# Reading a nanobody interface on an HD/PDEase domain, round by round

The target is an HD/PDEase domain-containing protein from Mycobacteriales.

Target sequence: MEYTARIDRAITTAAMAHDGQYRKVSGVPYVSHPIGVALITAQYTGNEDAVIAALFHDILEDVSPDIYSADRMRDEFGEHVTEIVANVSEIKSEGGRTRP

Starting nanobody, numbered straight along the chain: DVQLVESGGGLVQPGGSLRLSCAASGRTSSILMMGWFRQAPGKEREFVVAITRSGRTYDAVSLEGRFTISRDNAKNTVYLQINSLRPEDTAVYYCASSGSLSERYAYIPDAYRYWGQGTLVTVSS

The predicted pose of the binder on its target:
Amino acid sequence: MEYTARIDRAITTAAMAHDGQYRKVSGVPYVSHPIGVALITAQYTGNEDAVIAALFHDILEDVSPDIYSADRMRDEFGEHVTEIVANVSEIKSEGGRTRP
Amino acid sequence: DVQLVESGGGLVQPGGSLRLSCAASGRTSSILMMGWFRQAPGKEREFVVAITRSGRTYDAVSLEGRFTISRDNAKNTVYLQINSLRPEDTAVYYCASSGSLSERYAYIPDAYRYWGQGTLVTVSS
């Protein structure tokens, strides 16, 4: 998968959205987690929307909607990215699976 | 833009029950959470209950389970069932919606972008 301007904007957005958030045990900036997930996802797919959704997968659960909401995600990255992110969040809360 | 319209408010006797409705229209695909808030005279707006798009609910512990939220996905409508009504439940009840799935922000009024006009519930003393 190629590194595009859209991927670059998605990384910047994730970094901004998670600013001031940290992983509980390690104390590193939280955005390191979704970046890792996106890189793993990119190994298995060329689908840019799937990689961007991986970057964003905790935003709708962990970030204040005043900072970054589903409305803004839809406007900036499209309906498909936003729907994937929302569905993943709902599956995690319903299925009881642990975070990667 | 999302439009929320509450209905079902009115005058009820203590111990009675009431069901409020909130119909959503417009850009409803952005709605990930819908909540009910209330404001009694002279008091700040108070969280009552919320429900996510997938049906997960959050409620205020202080209300002792007397308030139940449900949704009809086909109609983009949520309902608030209020049982065992007390005079202190007298308030204007507001429906609100958010583009967040965060439990932490579910109970915070400022996290909800769209609000209905409110519907008055009066419990006679």

All structures here are computed models, and each verdict on binding is a prediction drawn from them, not a measurement.

## 1. S29→W

The parent sequence is the best design so far, which for now is the starting nanobody. S29 sits in CDR1, the binder's first variable loop. What happens when this small polar residue becomes a large aromatic one?

Result: the S29→W nanobody is predicted to bind worse, so the parent sequence stays. In the parent, the binder's S29 hydrogen-bonds to the target's R74, on a helix. With W29 the model gives no placement reliable enough to read new contacts from. Tryptophan's much greater size is a likely reason: a spot that suits serine may not have room for it.

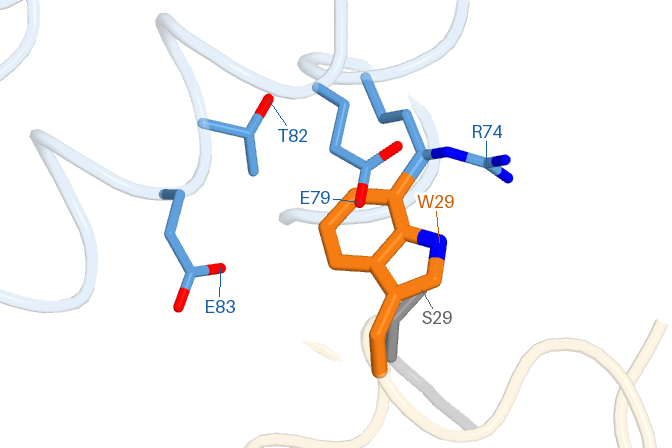
Close-up of S29→W near the target's R74, E79, T82 and E83, with the old side chain in gray, the new one in orange and the target's residues in blue. Each close-up shows one of several predicted models, with close polar atoms joined by dashes; only those that persist from model to model count as bonds in the text.

## 2. M33→A

M33 is also in CDR1. Does trimming its long, nonpolar side chain down to alanine help or hurt?

Result: this is a much poorer predicted binder, and the parent sequence is kept. M33 has no steady contact with the target beforehand, and the A33 model is too uncertain to show what replaces it. The contacts therefore don't explain the drop. One possibility is that the larger nonpolar side chain matters inside the nanobody itself, but this round can't show that.

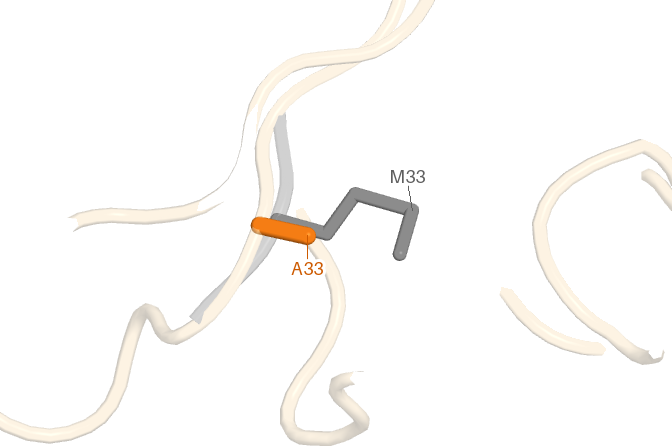
Close-up of M33→A, where no target residue is close enough to be drawn.

## 3. A111→F

A111 lies late in CDR3, the third variable loop. What does a big aromatic ring do in place of alanine's single methyl group?

Result: the prediction turns much worse, and A111 remains. In the parent sequence, A111 only grazes the target's loop residue P65. F111 leaves the model without a dependable arrangement of the two proteins. The added bulk is the probable problem, since the ring needs far more space than the methyl group did.

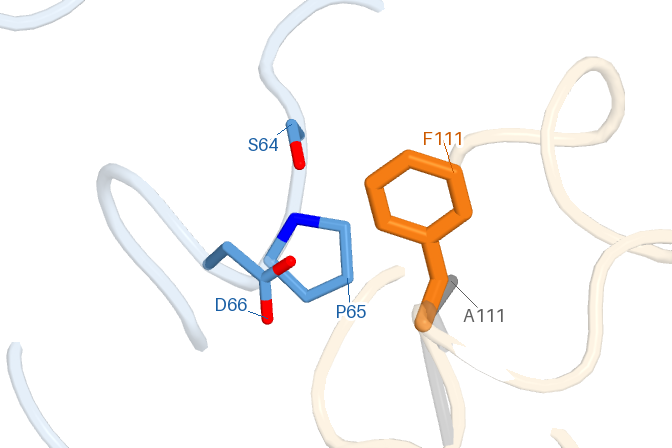
Close-up of A111→F laid onto the parent's pose, with the target's S64, P65 and D66.

## 4. R27→Q

R27 is in CDR1 and carries a positive charge. Glutamine is also fairly long and polar, but neutral. Is the charge needed?

Result: R27→Q is predicted to bind much worse and is not carried forward. The binder's R27 forms a salt bridge with the target's D75 and lies against the target's R74, even though those two arginines have like charges. Q27 gets no reliable placement. Glutamine can't form a salt bridge, so losing the attraction to D75 probably costs more than easing the repulsion from R74 gains.

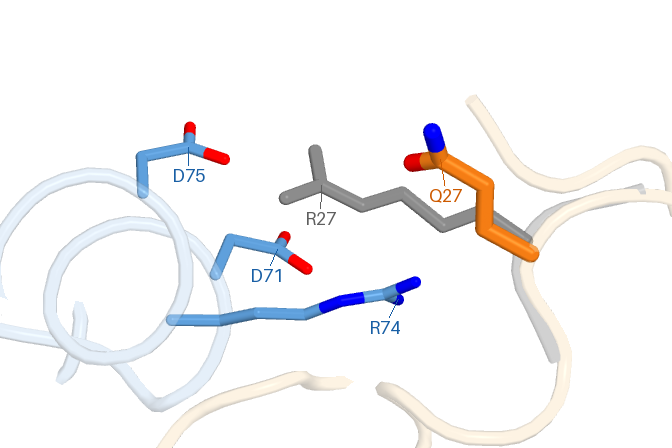
Close-up of R27→Q laid onto the parent's pose, with the target's D71, R74 and D75.

## 5. A111→G

Back to CDR3 and position 111, this time in the other direction: what if alanine loses even its methyl group?

Result: A111→G is a better predicted binder and becomes the parent sequence. The contact hardly changes, because G111 still makes only a light touch on the target's P65. Together with the phenylalanine round, this suggests that small is better here, though the contacts alone don't account for the gain.

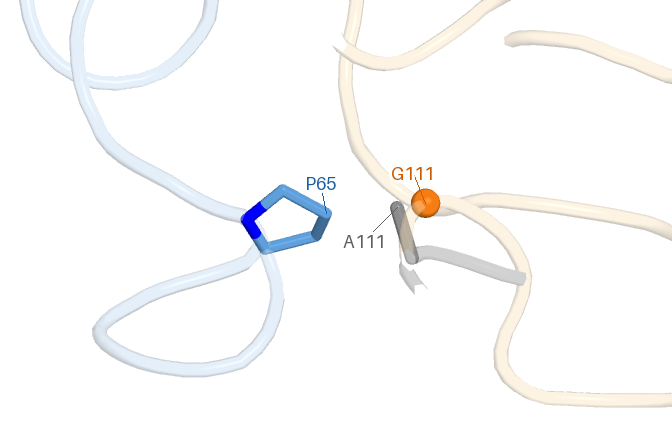
Close-up of A111→G beside the target's P65.

## 6. L101→N

L101 is in the middle of CDR3. Asparagine is similar in size but polar. Can it stand in for leucine?

Result: no, the swap is predicted to bind much worse, and L101 stays. In the parent, the backbones of the binder's L101 and the target's L60 are hydrogen-bonded to each other. With N101, no trustworthy pose emerges, so the fate of that bond is unknown. Since size is similar, the likely difference is polarity: asparagine is a poor replacement for a greasy side chain near the target's L60 and A86.

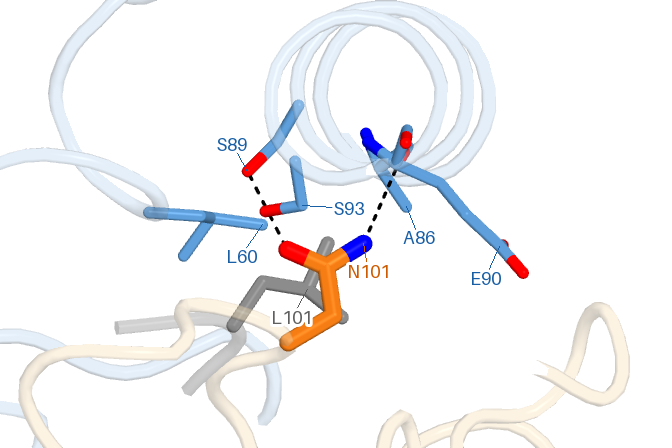
Close-up of L101→N with the target's L60, A86, S89, E90 and S93.

## 7. G99→L

G99 is near the start of CDR3 and has no side chain. What follows from adding a sizeable nonpolar one?

Result: a much poorer predicted binder, so G99 is retained. The binder's G99 pairs backbone to backbone with the target's A70, which is on a helix. The L99 model is not confident enough to say whether that pairing survives. Leucine's extra bulk may be hard to fit so close to the target.

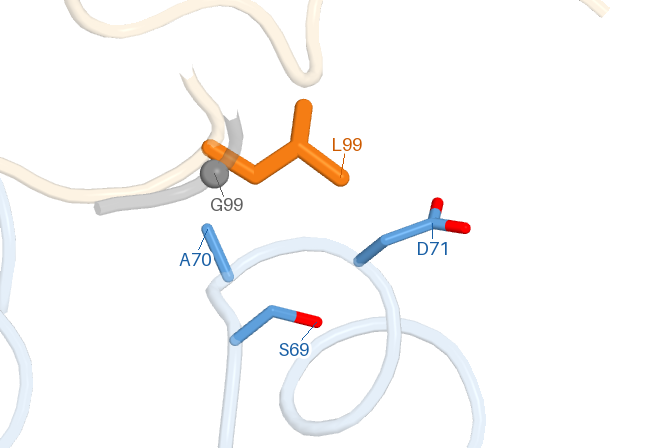
Close-up of G99→L with the target's S69, A70 and D71.

## 8. I31→V and S54→G

This round makes two swaps at once. I31→V slightly shortens a nonpolar side chain in CDR1, and S54→G removes a small polar one in CDR2, the second variable loop. What does the pair do?

Result: together they are predicted to bind better, and both enter the parent sequence. Residue 31 has no steady target contact before or after. At position 54, serine's packing on the target's E90 gives way to a hydrogen bond from G54's own backbone to E90. Nearby, the binder's T52 gains a hydrogen bond to E90, R56 packs on the target's S93, and S30 packs on A70. In exchange, the binder's R53 loses its hydrogen bond to the target's N87 and its salt bridge with E90. The new CDR2 contacts may outweigh those losses, but the swaps came together, so neither can be credited alone.

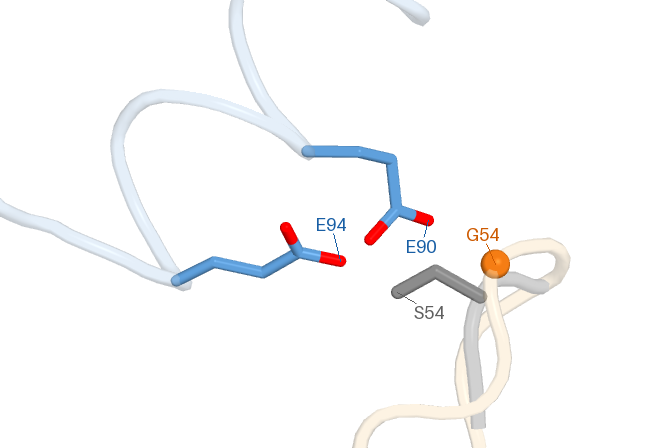
Close-up of S54→G with the target's E90 and E94.

## 9. L101→V

Position 101 again. Valine is nonpolar like leucine, only shorter. Is being nonpolar enough?

Result: L101→V is a poorer predicted binder, though the drop is smaller than with asparagine, and leucine stays. The backbone pairing with the target's L60 holds. What changes is the side chain's company: L101 packs on the target's A86 and E90, while V101 packs on E61 instead. The binder's S30 also loses its packing on A70. Valine is probably too short to fill leucine's place.

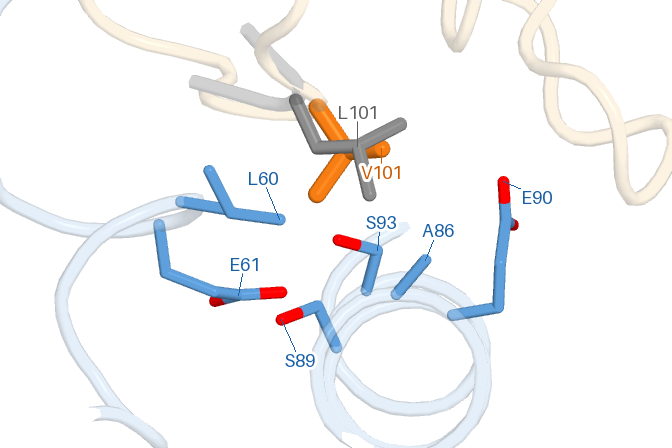
Close-up of L101→V with the target's L60, E61, A86, S89, E90 and S93.

## 10. L101→K

Lysine is long, but ends in a positive charge. With the target's acidic E90 close by, could it work at position 101?

Result: it is predicted to bind much worse, and L101 is kept. The parent's packing on the target's A86 and E90 has no readable successor, as the K101 pose is unreliable. Length and a nearby acid don't seem to make up for putting a charge where a nonpolar side chain sits.

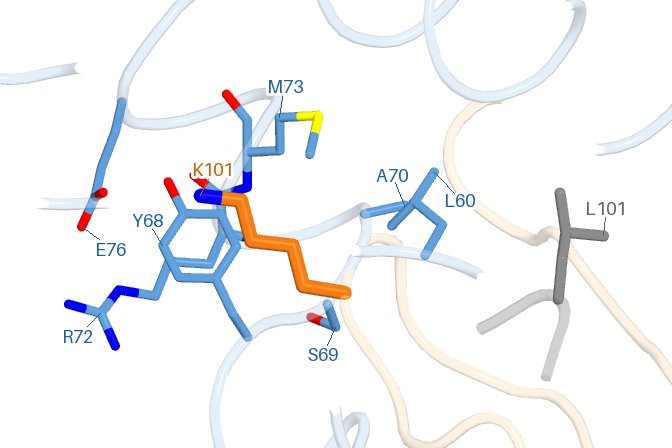
Close-up of L101→K laid onto the parent's pose, with the target's L60, Y68, S69, A70, R72, M73 and E76.

## 11. G99→P

Proline is compact but rigid. Does it suit position 99, where leucine was tried earlier?

Result: the prediction is again much worse, and glycine remains. Yet the modelled contacts look richer. P99 keeps the backbone pairing with the target's A70 and packs on S69, A70 and D71, while the binder's R113 gains a hydrogen bond to the backbone of P65. The contacts don't explain this result, which is a useful warning that more contacts need not mean a better prediction.

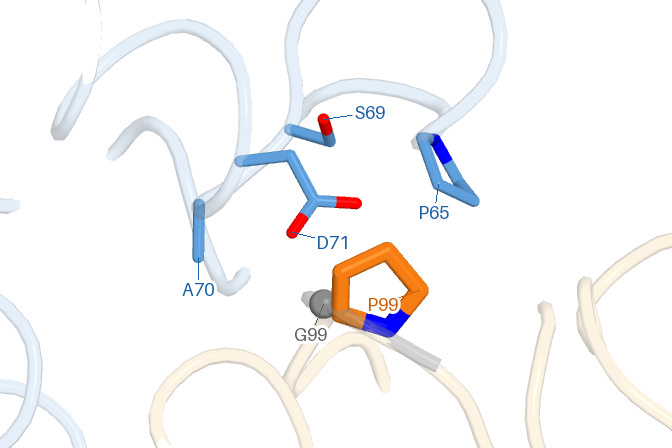
Close-up of G99→P with the target's P65, S69, A70 and D71.

## 12. Y107→R

Y107 is in CDR3. What happens when its aromatic ring is exchanged for a long, positively charged side chain?

Result: Y107→R is predicted to bind better and joins the parent sequence. Neither Y107 nor R107 has a steady contact with the target, so the interface offers no explanation for the gain.

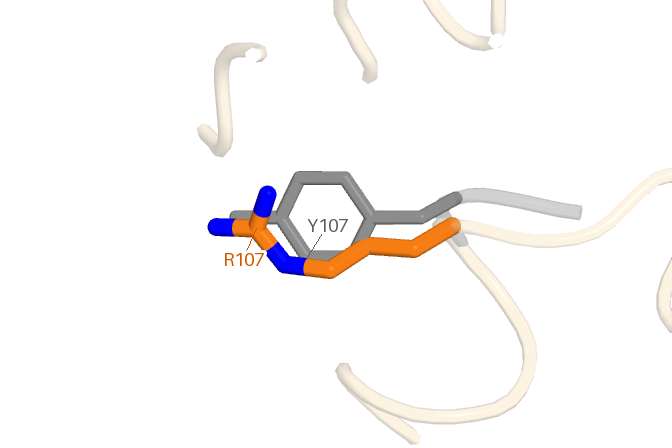
Close-up of Y107→R, where no target residue is close enough to be drawn.

## 13. S100→D

S100 is in CDR3. Aspartate is only a little larger, but negatively charged. Does the position tolerate that?

Result: evidently not in the model: this is a much poorer predicted binder, and S100 stays. The binder's S100 hydrogen-bonds through its side chain to the backbone of the target's L60 and packs on P65. D100 yields no dependable pose. The likely culprit is the new negative charge, in a place that suits a small neutral group.

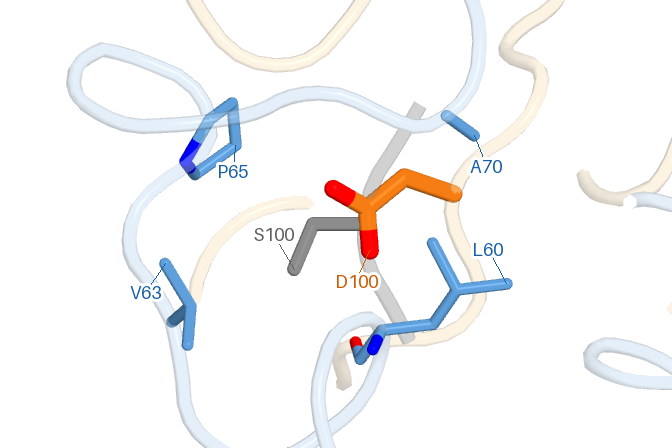
Close-up of S100→D with the target's L60, V63, P65 and A70.

## 14. S102→L

S102 is two residues further along CDR3. Would a larger, nonpolar side chain grip better?

Result: S102→L is predicted to bind much worse, and serine is kept. The parent's S102 pairs backbone to backbone with the target's L60, hydrogen-bonds through its side chain to the backbone of E61, and packs on E61. L102 has only faint contacts with E61, V63, S64 and P65, and the whole nanobody shifts. R27 then bridges to the target's E79, but S29 loses its bond to R74 and R56 loses its contacts with S93. Leucine's side chain can't hydrogen-bond, which probably contributes.

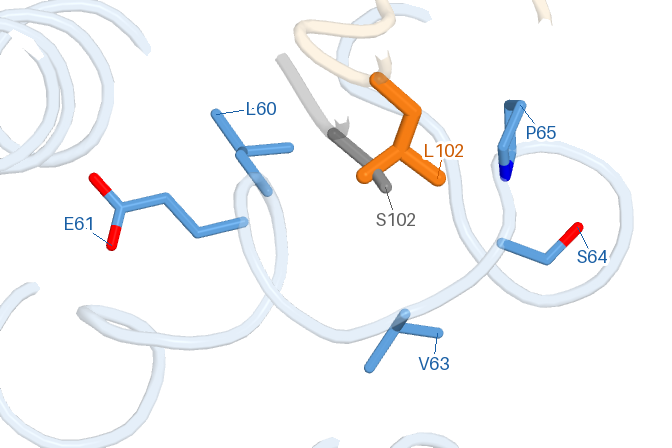
Close-up of S102→L with the target's L60, E61, V63, S64 and P65.

## 15. S102→E

Glutamate, unlike leucine, can hydrogen-bond. Is that enough at position 102?

Result: it is not; the swap is a much poorer predicted binder, and S102 remains. Serine's contacts with the target's L60 and E61 are replaced by a pose too uncertain to interpret. A negative side chain placed near the target's own acidic E61 probably meets repulsion.

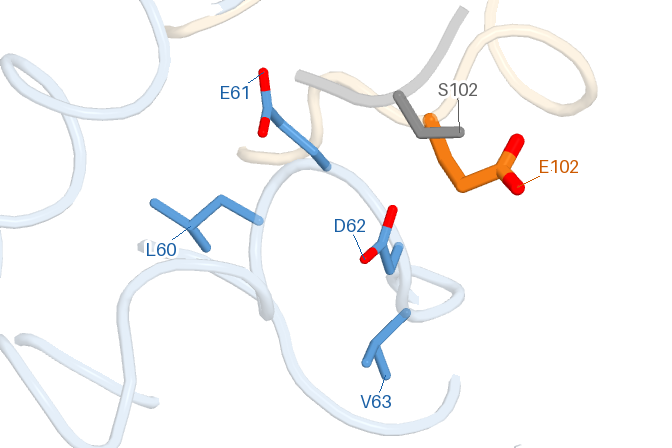
Close-up of S102→E with the target's L60, E61, D62 and V63.

## 16. R113→D

R113 is at the far end of CDR3. What does reversing its charge do?

Result: R113→D is predicted to bind much worse, and the parent sequence is unchanged. R113 now touches the target's P65 and S69 only lightly, although in the starting nanobody it formed a salt bridge with D71. D113 has no reliable pose. With acidic D66 and D71 in this part of the target, a negative charge is likely to be unwelcome.

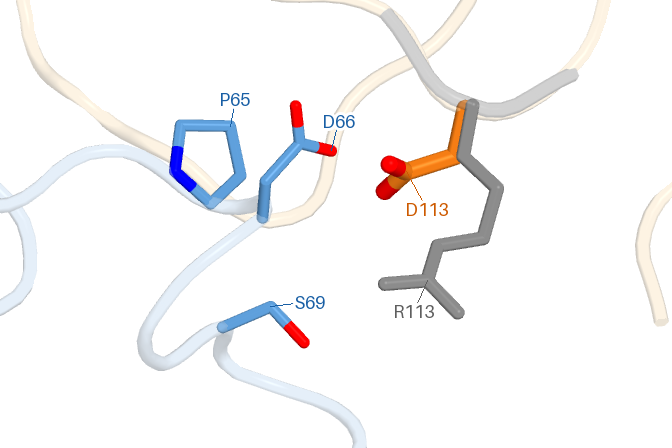
Close-up of R113→D with the target's P65, D66 and S69.

## The best design

The best design is the parent sequence left standing after the last round. It carries A111→G, I31→V, S54→G and Y107→R, and is predicted to bind far better than the starting nanobody. Confidence in its modelled interface is moderate, and whether it really binds is unknown.

Final sequence: DVQLVESGGGLVQPGGSLRLSCAASGRTSSVLMMGWFRQAPGKEREFVVAITRGGRTYDAVSLEGRFTISRDNAKNTVYLQINSLRPEDTAVYYCASSGSLSERYARIPDGYRYWGQGTLVTVSS

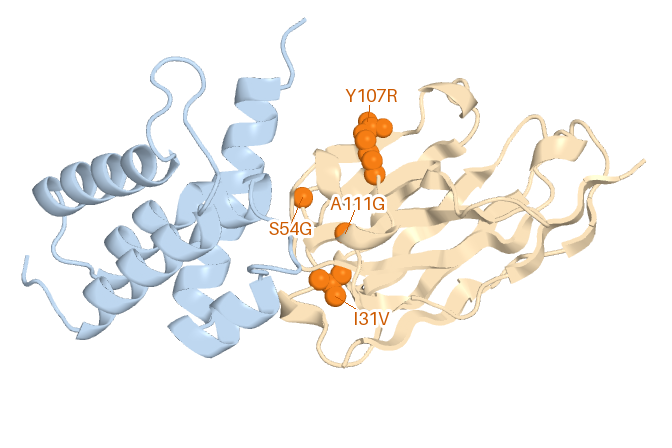
The whole final complex, with the target in pale blue, the binder in pale orange and the side chains that differ from the start as orange spheres.

## What this target wants from a binder

The predictions favor a CDR3 that lies close against the target, with G99 and L101 pairing through their backbones to the target's A70 and L60. Keep glycine at 99, as both larger residues fare much worse. Position 101 wants a nonpolar side chain of leucine's length: valine falls short, while asparagine and lysine do much worse. Positions 100 and 102 favor serine, small and neutral; avoid acids at both, and leucine at 102.

In CDR1, the predictions favor a positive charge at 27, facing the target's D75, and a small residue at 29 beside R74. M33 is best left alone, though its role is unclear. At the end of CDR3, keep 111 as small as possible and avoid an acid at 113.

CDR2 appears to favor glycine at 54, near the target's E90, but that swap was only tried alongside I31→V. Arginine at 107 is favored without a visible reason. The binder's L32, R53 and Y105 also touch the target in the final model, but no swap tests them, so their importance remains open.